# Fitting a nanobody to I-Kappa-B like protein N1

The nanobody in this study covered a patch of helices and adjoining loops on I-Kappa-B like protein N1, where hydrophobic side chains lay among polar and charged ones. Every structure and binding outcome here was computed, and none was measured.

Target sequence: MEFSVRTIINNKVYINGENLLHAMCRHGNSLALSIIAQSINKNYQYLLNEYNREGRKCIHIAAVMHKGQVATELIIILLNFGADVNGRVLCTGDTVLHIAVYLKDYYLAEWLCRRSGININARNICRTHTISNSTEEKR

Starting nanobody: QVQLVESGGGLVQAGGSLRLSCAASGSTYGRLIRGWYRQAPGKQRELVAAINGAGKTNYADSVKGRFTLSRDNAKNTVYLQMNSLKPEDTAVYYCNVEYVDDYWGQGTQVTVSS

Predicted starting complex, target first:
């Protein structure tokens, strides 16, 4: 049996260890995420870097739960709010590019490779390069 | 839909300075990531500098300390201040806006003579 666990820390509600941005990315409503991101001032940008129980930041949830253009819409909103395109899952070291390649979401992978600052040579716990010896190749 | 207009390119002697401008028109929804790229003849287009909605900048190693990217939100314009220019900086400079579909300017030529 699964159930939701709510936790209140500093007047903020967490559901199963997930913050508001995790929840918005999980639901996949890019308009709602955009409205929330515009409403949250820079003092709340730390939400971009909090881990859920699986060691995932909200940007990873966007890539895991959604595909193609929906995933890109969510992720660009997060990047504009200040998310790190190279942010890593705590336990595995996966970036969103690793996730996109692993899930065979090549639309997202190619889109991510065009982001300024993308690290296409990042290594995860399995020592998999996102790009072998070439920049511009998707993983 | 976003339209980008670059300006400020030209010919300059090595060691000189130029300031590139990129004015954006169209949608102002959110503060979009803005970037400058350059392409020299026979070479691939490369990132020079980018600034995100939070104001964080990212620079290519070859330009760090010499180039400064800034944003004027009131004018919806980004500026690339290029100091200590070298002949190797000669290229067509393109600004862009990052979104689901990226938007590009037409480019402005920068030529640095020795």
């Amino acid at each position: 049996m699964e159930f939701s666990v709510r936790t209140i820390i500093n007047n903020k509600v967490y559901i199963n260890g997930e913050n508001l941005l995790h929840a918005m990315c999980r639901h996949g409503n890019s308009l709602a995420l955009s409205i929330i991101a515009q409403s949250i001032n820079k003092n709340y940008q730390y939400l971009l870097n909090e881990y859920n129980r699986e060691g995932r930041k909200c940007i990873h949830i966007a890539a895991v739960m959604h595909k193609g253009q929906v995933a890109t819409e969510l992720i660009i909103i997060l990047l504009n709010f200040g998310a790190d395109v190279n942010g890593r899952v705590l336990c595995t070291g996966d970036t969103v590019l690793h996730i996109a390649v692993y899930l065979k979401d090549y639309y997202l992978a190619e889109w991510l490779c065009r982001r300024s600052g993308i690290n296409i040579n990042a290594r995860n716990i399995c020592r998999t390069h996102t790009i072998s010896n070439s920049t511009e190749e998707k993983r | 839909q976003v339209q980008l207009v670059e300006s400020g390119g030209g010919l300059v002697q090595a060691g000189g300075s130029l300031r590139l401008s990129c004015a954006a028109s169209g949608s102002t929804y959110g503060r979009l990531i803005r970037g400058w790229y350059r392409q020299a003849p026979g070479k691939q287009r490369e990132l020079v500098a980018a600034i995100n909605g939070a104001g964080k900048t990212n620079y290519a190693d070859s330009v760090k300390g010499r180039f400064t990217l800034s944003r004027d939100n009131a004018k919806n314009t980004v500026y690339l201040q290029m100091n200590s220019l070298k002949p190797e900086d000669t290229a067509v400079y393109y600004c862009n806006v990052e979104y689901v579909d990226d938007y590009w300017g037409q480019g402005t030529q920068v030529t640095v003579s020795s």

Numbering runs sequentially along each chain, without an antibody scheme. At the start, the binder's CDR1 loop met target Q38, L79 and N80, and CDR2 also reached N80. CDR3 stretched from target Q69, E73 and I76 to W111, R115 and S116, while the binder's framework residue L47 rested against that same serine. Each trial changed the best design so far, called the template.

## Trial 1: Y29L + A54S + E98D

Binder Y29 lay against target Q38, and A54 grazed target Q45, N80 and G82. In CDR3, E98 formed a salt bridge with target R115 and hydrogen bonds with S116. The variant ranked far lower and had no reliable pose. Aspartate keeps the charge but is one carbon shorter, so it may not have reached both partners.

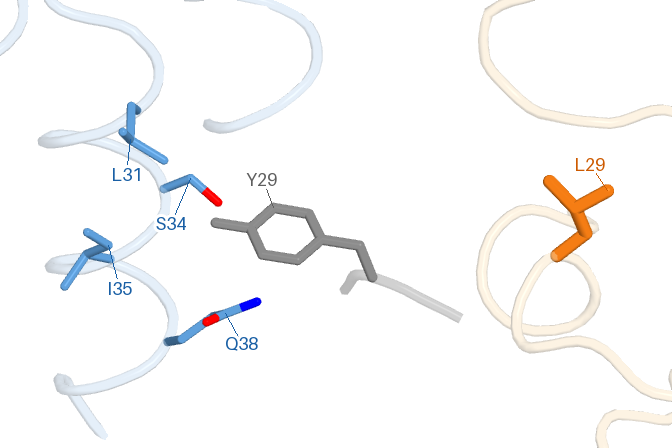
Y29L overlaid on the template pose near target S34, I35 and Q38, with the old side chain gray, the new one orange and target residues blue. These views use one predicted model apiece and draw its polar contacts as dashes; the description keeps to bonds found in a majority of the models.

## Trial 2: G30R + R31P + Y99R

In CDR1, G30 had no consistent contact and R31 brushed target N80. In CDR3, Y99 leaned on target I76 and made a backbone hydrogen bond to target W111. Computed binding went down sharply, with no dependable placement. Losing a glycine and adding a proline could have distorted CDR1.

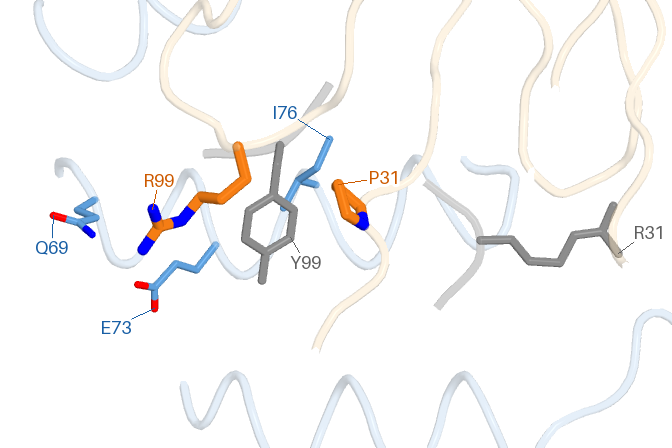
Y99R and R31P on the template pose, with target Q69, E73 and I76.

## Trial 3: Y29S + G30T + L32N

Of these CDR1 residues, only Y29 had a substantial contact, with target Q38, while L32 skimmed target N80. The result was expected to be a much weaker binder, and its position was uncertain. Small polar replacements may have removed packing that supported the loop.

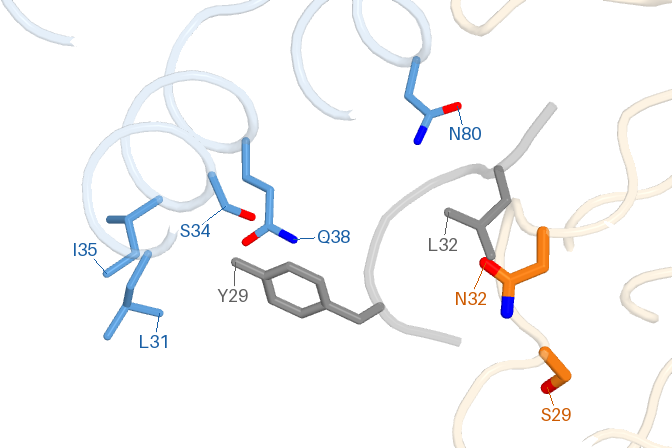
Y29S and L32N on the template pose, near target S34, Q38 and N80.

## Trial 4: R31L + N58L + E98Q

Binder R31 and N58 lightly touched the target, at N80 and at S116 and G117 respectively, while E98 held target R115 and S116. This design ranked far lower, without a trustworthy pose. Glutamine resembles glutamate in shape but cannot form a salt bridge, a plausible cost that these combined changes did not isolate.

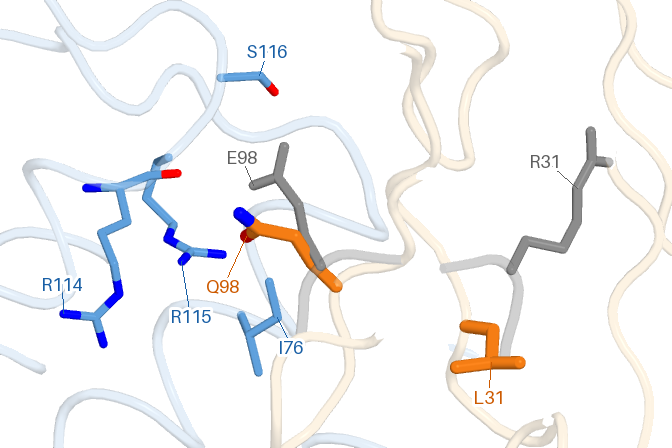
E98Q and R31L on the template pose, with target I76, R115 and S116.

## Trial 5: L32H + Y99S + V100P

Binder L32 grazed target N80. In CDR3, Y99 covered target I76 and V100 met target Q69 and E73, with both backbones hydrogen bonded to target W111. Computed binding went up, and this became the template.

Both backbone bonds survived, and H32 still only brushed target N80. S99 gave up the tyrosine's packing, but P100 now lay against target E73 and I76. Removing the bulky ring may have let the loop settle, or proline may have steadied it.

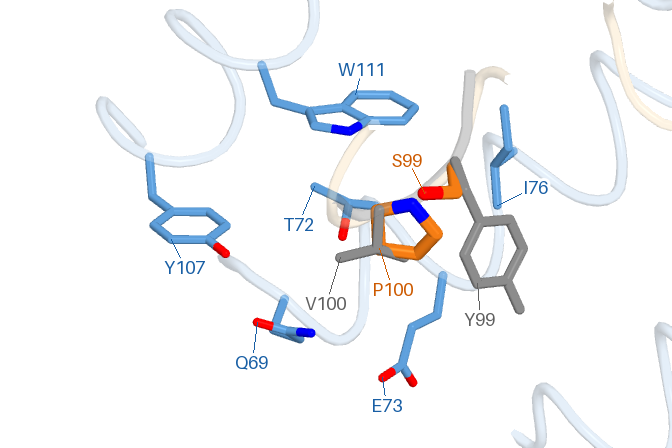
V100P and Y99S beside target E73, I76 and W111.

## Trial 6: E98R + S99V + P100L

In the new template, E98 engaged target R115 and S116, S99 and P100 bonded to target W111, and P100 rested on target E73 and I76. The variant ranked far lower and could not be placed reliably. Arginine at binder position 98 would face another positive charge in target R115, making repulsion a likely contributor.

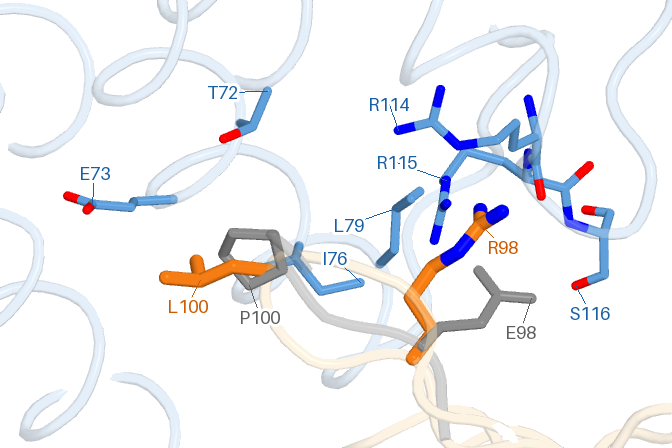
P100L and E98R on the template pose, near target E73, I76, R115 and S116.

## Trial 7: R31L + E98Q + P100A

Binder R31 lay against target F81, E98 paired with target R115 and S116, and P100 covered target E73 and I76. Computed binding went down steeply, and the nanobody adopted a different pose.

L31 had no stable contact, Q98 hydrogen bonded to target S34, and A100 only skimmed target I76 and N80. Losing the salt bridge may have released CDR3, although R31L accompanied E98Q both here and in trial 4.

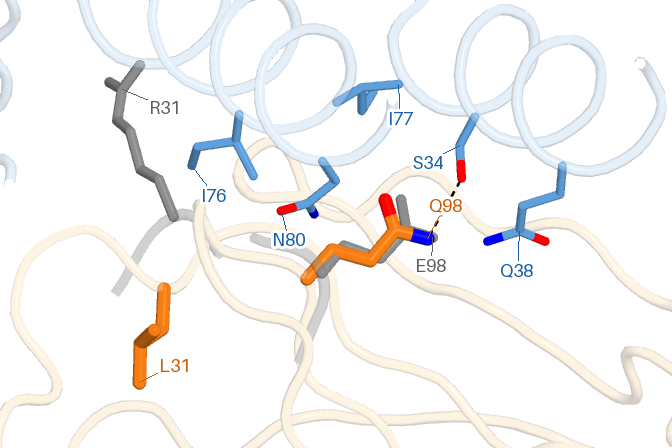
R31L and E98Q, with the template laid onto the variant's pose, near target S34, Q38, I76 and N80.

## Trial 8: H32D + S99G + P100E

Binder H32 brushed target N80, while S99 and P100 held target W111 through their backbones. The model predicted a much weaker binder with no settled pose. Glutamate at 100 could have been repelled by target E73, which the proline had touched, and glycine may have loosened the loop.

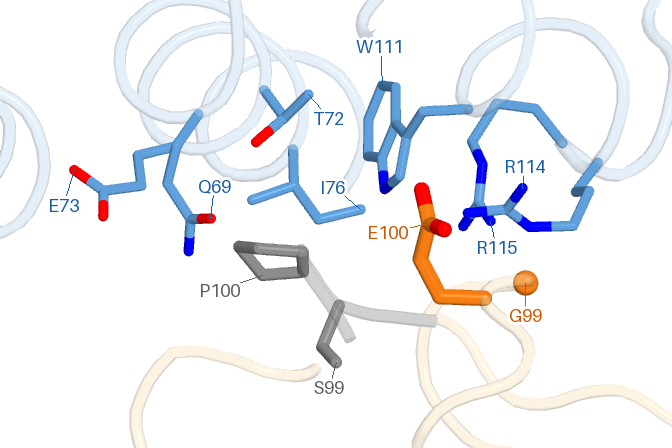
P100E and S99G on the template pose, with target E73, I76 and W111.

## Trial 9: R31A + A54T + S99D

Binder R31 leaned on target F81, A54 grazed target K42, Q45, N80 and F81, and S99 bonded to target W111. The design ranked lower.

It did gain contacts: T54 met target F81, the A31 and G53 backbones bonded to target N80, and N52 and P100 packed against target N80 and W111 respectively. However, D99 lost the backbone bond to target W111 and merely brushed I76. That loss, or a charge beside a hydrophobic residue, may have outweighed the gains.

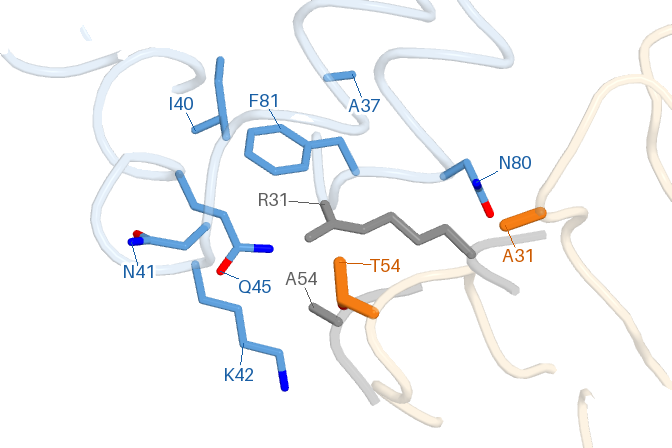
A54T and R31A near target K42, Q45, N80 and F81.

## Trial 10: R31W + E98Y + D101M

Binder R31 contacted target F81, E98 gripped target R115 and S116, and D101 just reached target Y107. Computed binding went far down, leaving no credible pose. Three charged residues became bulky neutral ones, and the loss of the acid at 98 was again a reasonable suspect.

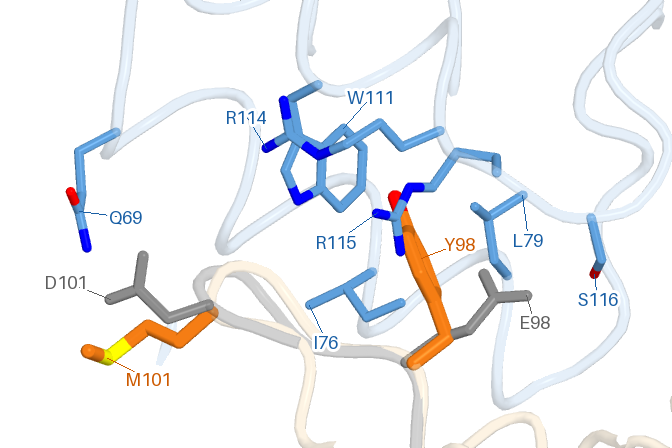
E98Y and D101M on the template pose, with target W111, R115 and S116.

## Trial 11: Y29H + I33Q + G53L

Binder Y29 lightly touched target Q38, I33 sat against target L79, and the backbones of I33 and G53 bonded to target N80. This combination ranked far lower, its placement unresolved. Glutamine is probably a poorer partner for target L79, and leucine may not have fitted where glycine brought CDR2 so close.

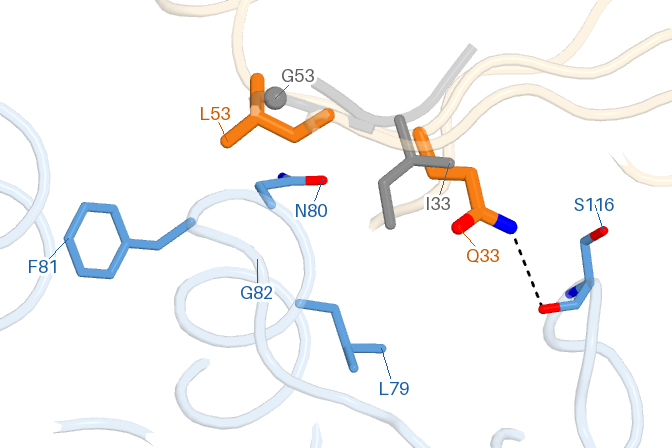
I33Q and G53L beside target L79, N80, F81 and G82.

## Trial 12: A54V + S99P + D102F

Binder A54 made glancing contacts around target Q45 and F81, S99 bonded to target W111, and D102 formed a second salt bridge with target R115. The variant was expected to be a far weaker binder and lacked a convincing pose. Phenylalanine cannot keep that bridge, and proline at 99 may have bent the backbone away from target W111.

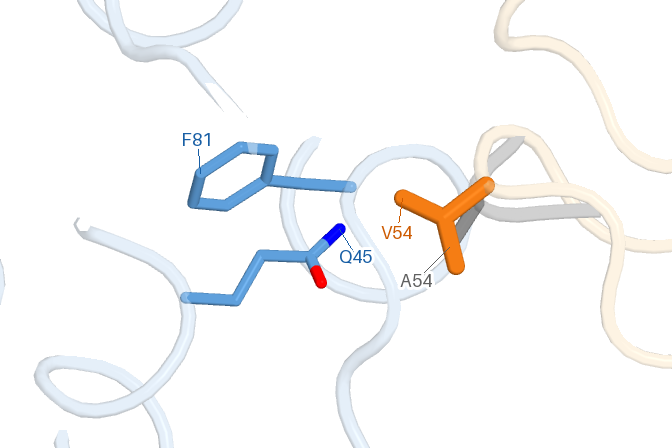
A54V on the template pose, near target Q45 and F81.

## Trial 13: A54S + S99R + D101E

Binder A54 and D101 were marginal contacts, the latter with target Y107, while S99 supplied a backbone bond to target W111. Computed binding went down by a wide margin.

Yet R99 kept the bond, S54 remained peripheral, and E101 lost only a faint touch. These contacts did not explain the drop, though a long, positive side chain at 99 may have been hard to accommodate.

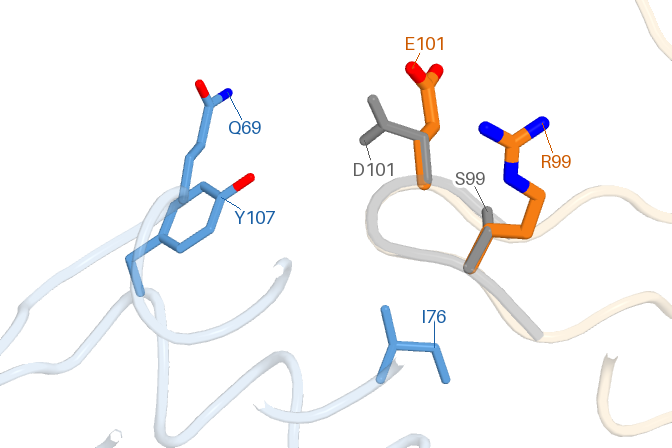
S99R and D101E with target Q69, I76 and Y107.

## Trial 14: Y29G + R31Y + D101E

Binder R31 rested on target F81, while Y29 and D101 skimmed target Q38 and Y107 respectively. The design ranked far lower, and no clear pose emerged. Moving aromatic bulk from position 29 to 31 might have reshaped CDR1, but D101E, shared with trial 13, could also have contributed.

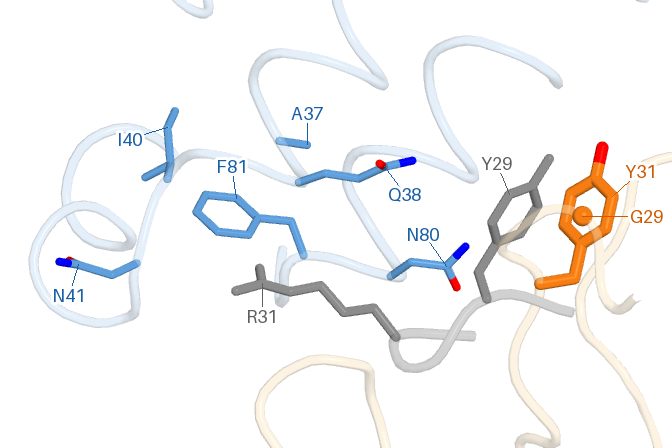
R31Y and Y29G on the template pose, near target Q38, N80 and F81.

## Trial 15: H32L + S99A + P100V

Binder H32 grazed target N80, P100 lay on target E73 and I76, and both S99 and P100 bonded to target W111. The variant was expected to be a stronger binder and became the template.

A99 and V100 retained the backbone bonds, V100 packed against target T72 and E73, and L32 stayed peripheral. Binder I33 lost its backbone bond to target N80, so the contacts offered no obvious reason for the gain. With positions 32 and 100 back to their starting residues, compact alanine may simply have suited the loop at 99.

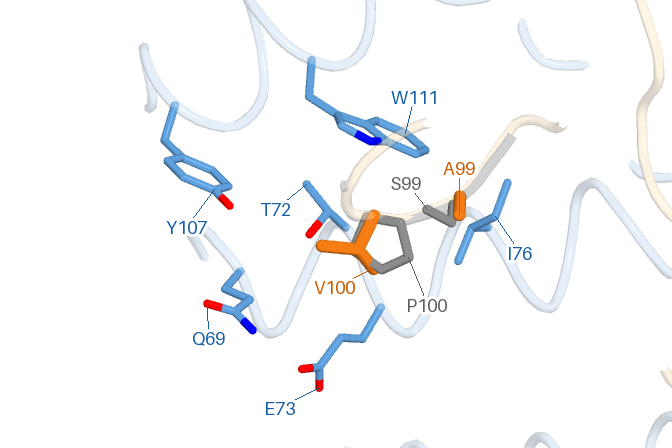
P100V and S99A beside target T72, E73, I76 and W111.

## Trial 16: Y29R + I33T + A50L

In this template, Y29 met target Q38, I33 pressed on target L79, and A50 in CDR2 just reached target S116. Computed binding went down heavily, with the pose left in doubt. Threonine offers less hydrophobic surface than isoleucine, and leucine at 50 may have crowded the target loop.

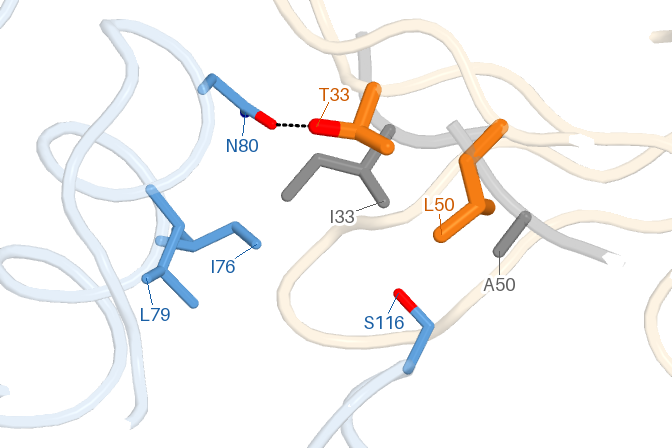
I33T and A50L near target L79, N80 and S116.

## Trial 17: Y29F + I33P + G53M

Binder Y29 and I33 lay against target Q38 and L79 respectively, while G53 skimmed target Q45 and L79 through G82. The variant ranked far lower and had no dependable pose. Proline could have disturbed the backbone at the end of CDR1, and methionine may have lacked room at 53.

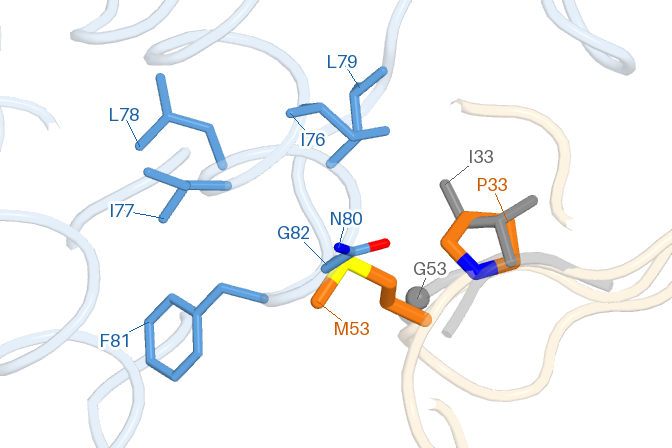
G53M and I33P on the template pose, with target L79, N80, F81 and G82.

## What this target wants from a binder

The best design came from trial 15: QVQLVESGGGLVQAGGSLRLSCAASGSTYGRLIRGWYRQAPGKQRELVAAINGAGKTNYADSVKGRFTLSRDNAKNTVYLQMNSLKPEDTAVYYCNVEAVDDYWGQGTQVTVSS

It ranked far higher than the starting nanobody, yet differed from it only by Y99A. That comparison isolated a single change: trimming tyrosine to alanine improved predicted binding despite giving up the ring's contact with target I76.

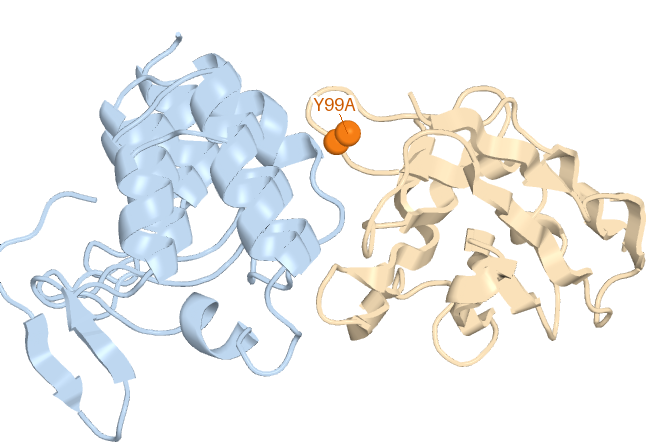
The final complex, with the target pale blue, the binder pale orange and the Y99A side chain as orange spheres.

The predictions favored a CDR3 with two acids, E98 and D102, paired with target R115, and with E98 also hydrogen bonding to target S116. Between them, they favored alanine or serine at 99 and valine or proline at 100, with both backbones bonded to target W111. Elsewhere, the best design kept tyrosine at 29 against target Q38, hydrophobic I33 against target L79, and small G53 and A54 beside target G82. Binder L47 and N58 added packing and a hydrogen bond at target S116.

The predictions disfavored designs that replaced E98 or D102, put a charge at 99 or 100, made position 33 polar, or added bulk at 53. Those changes always came with others, so each warning is an inference. The best-supported preference was for alanine over tyrosine at binder position 99.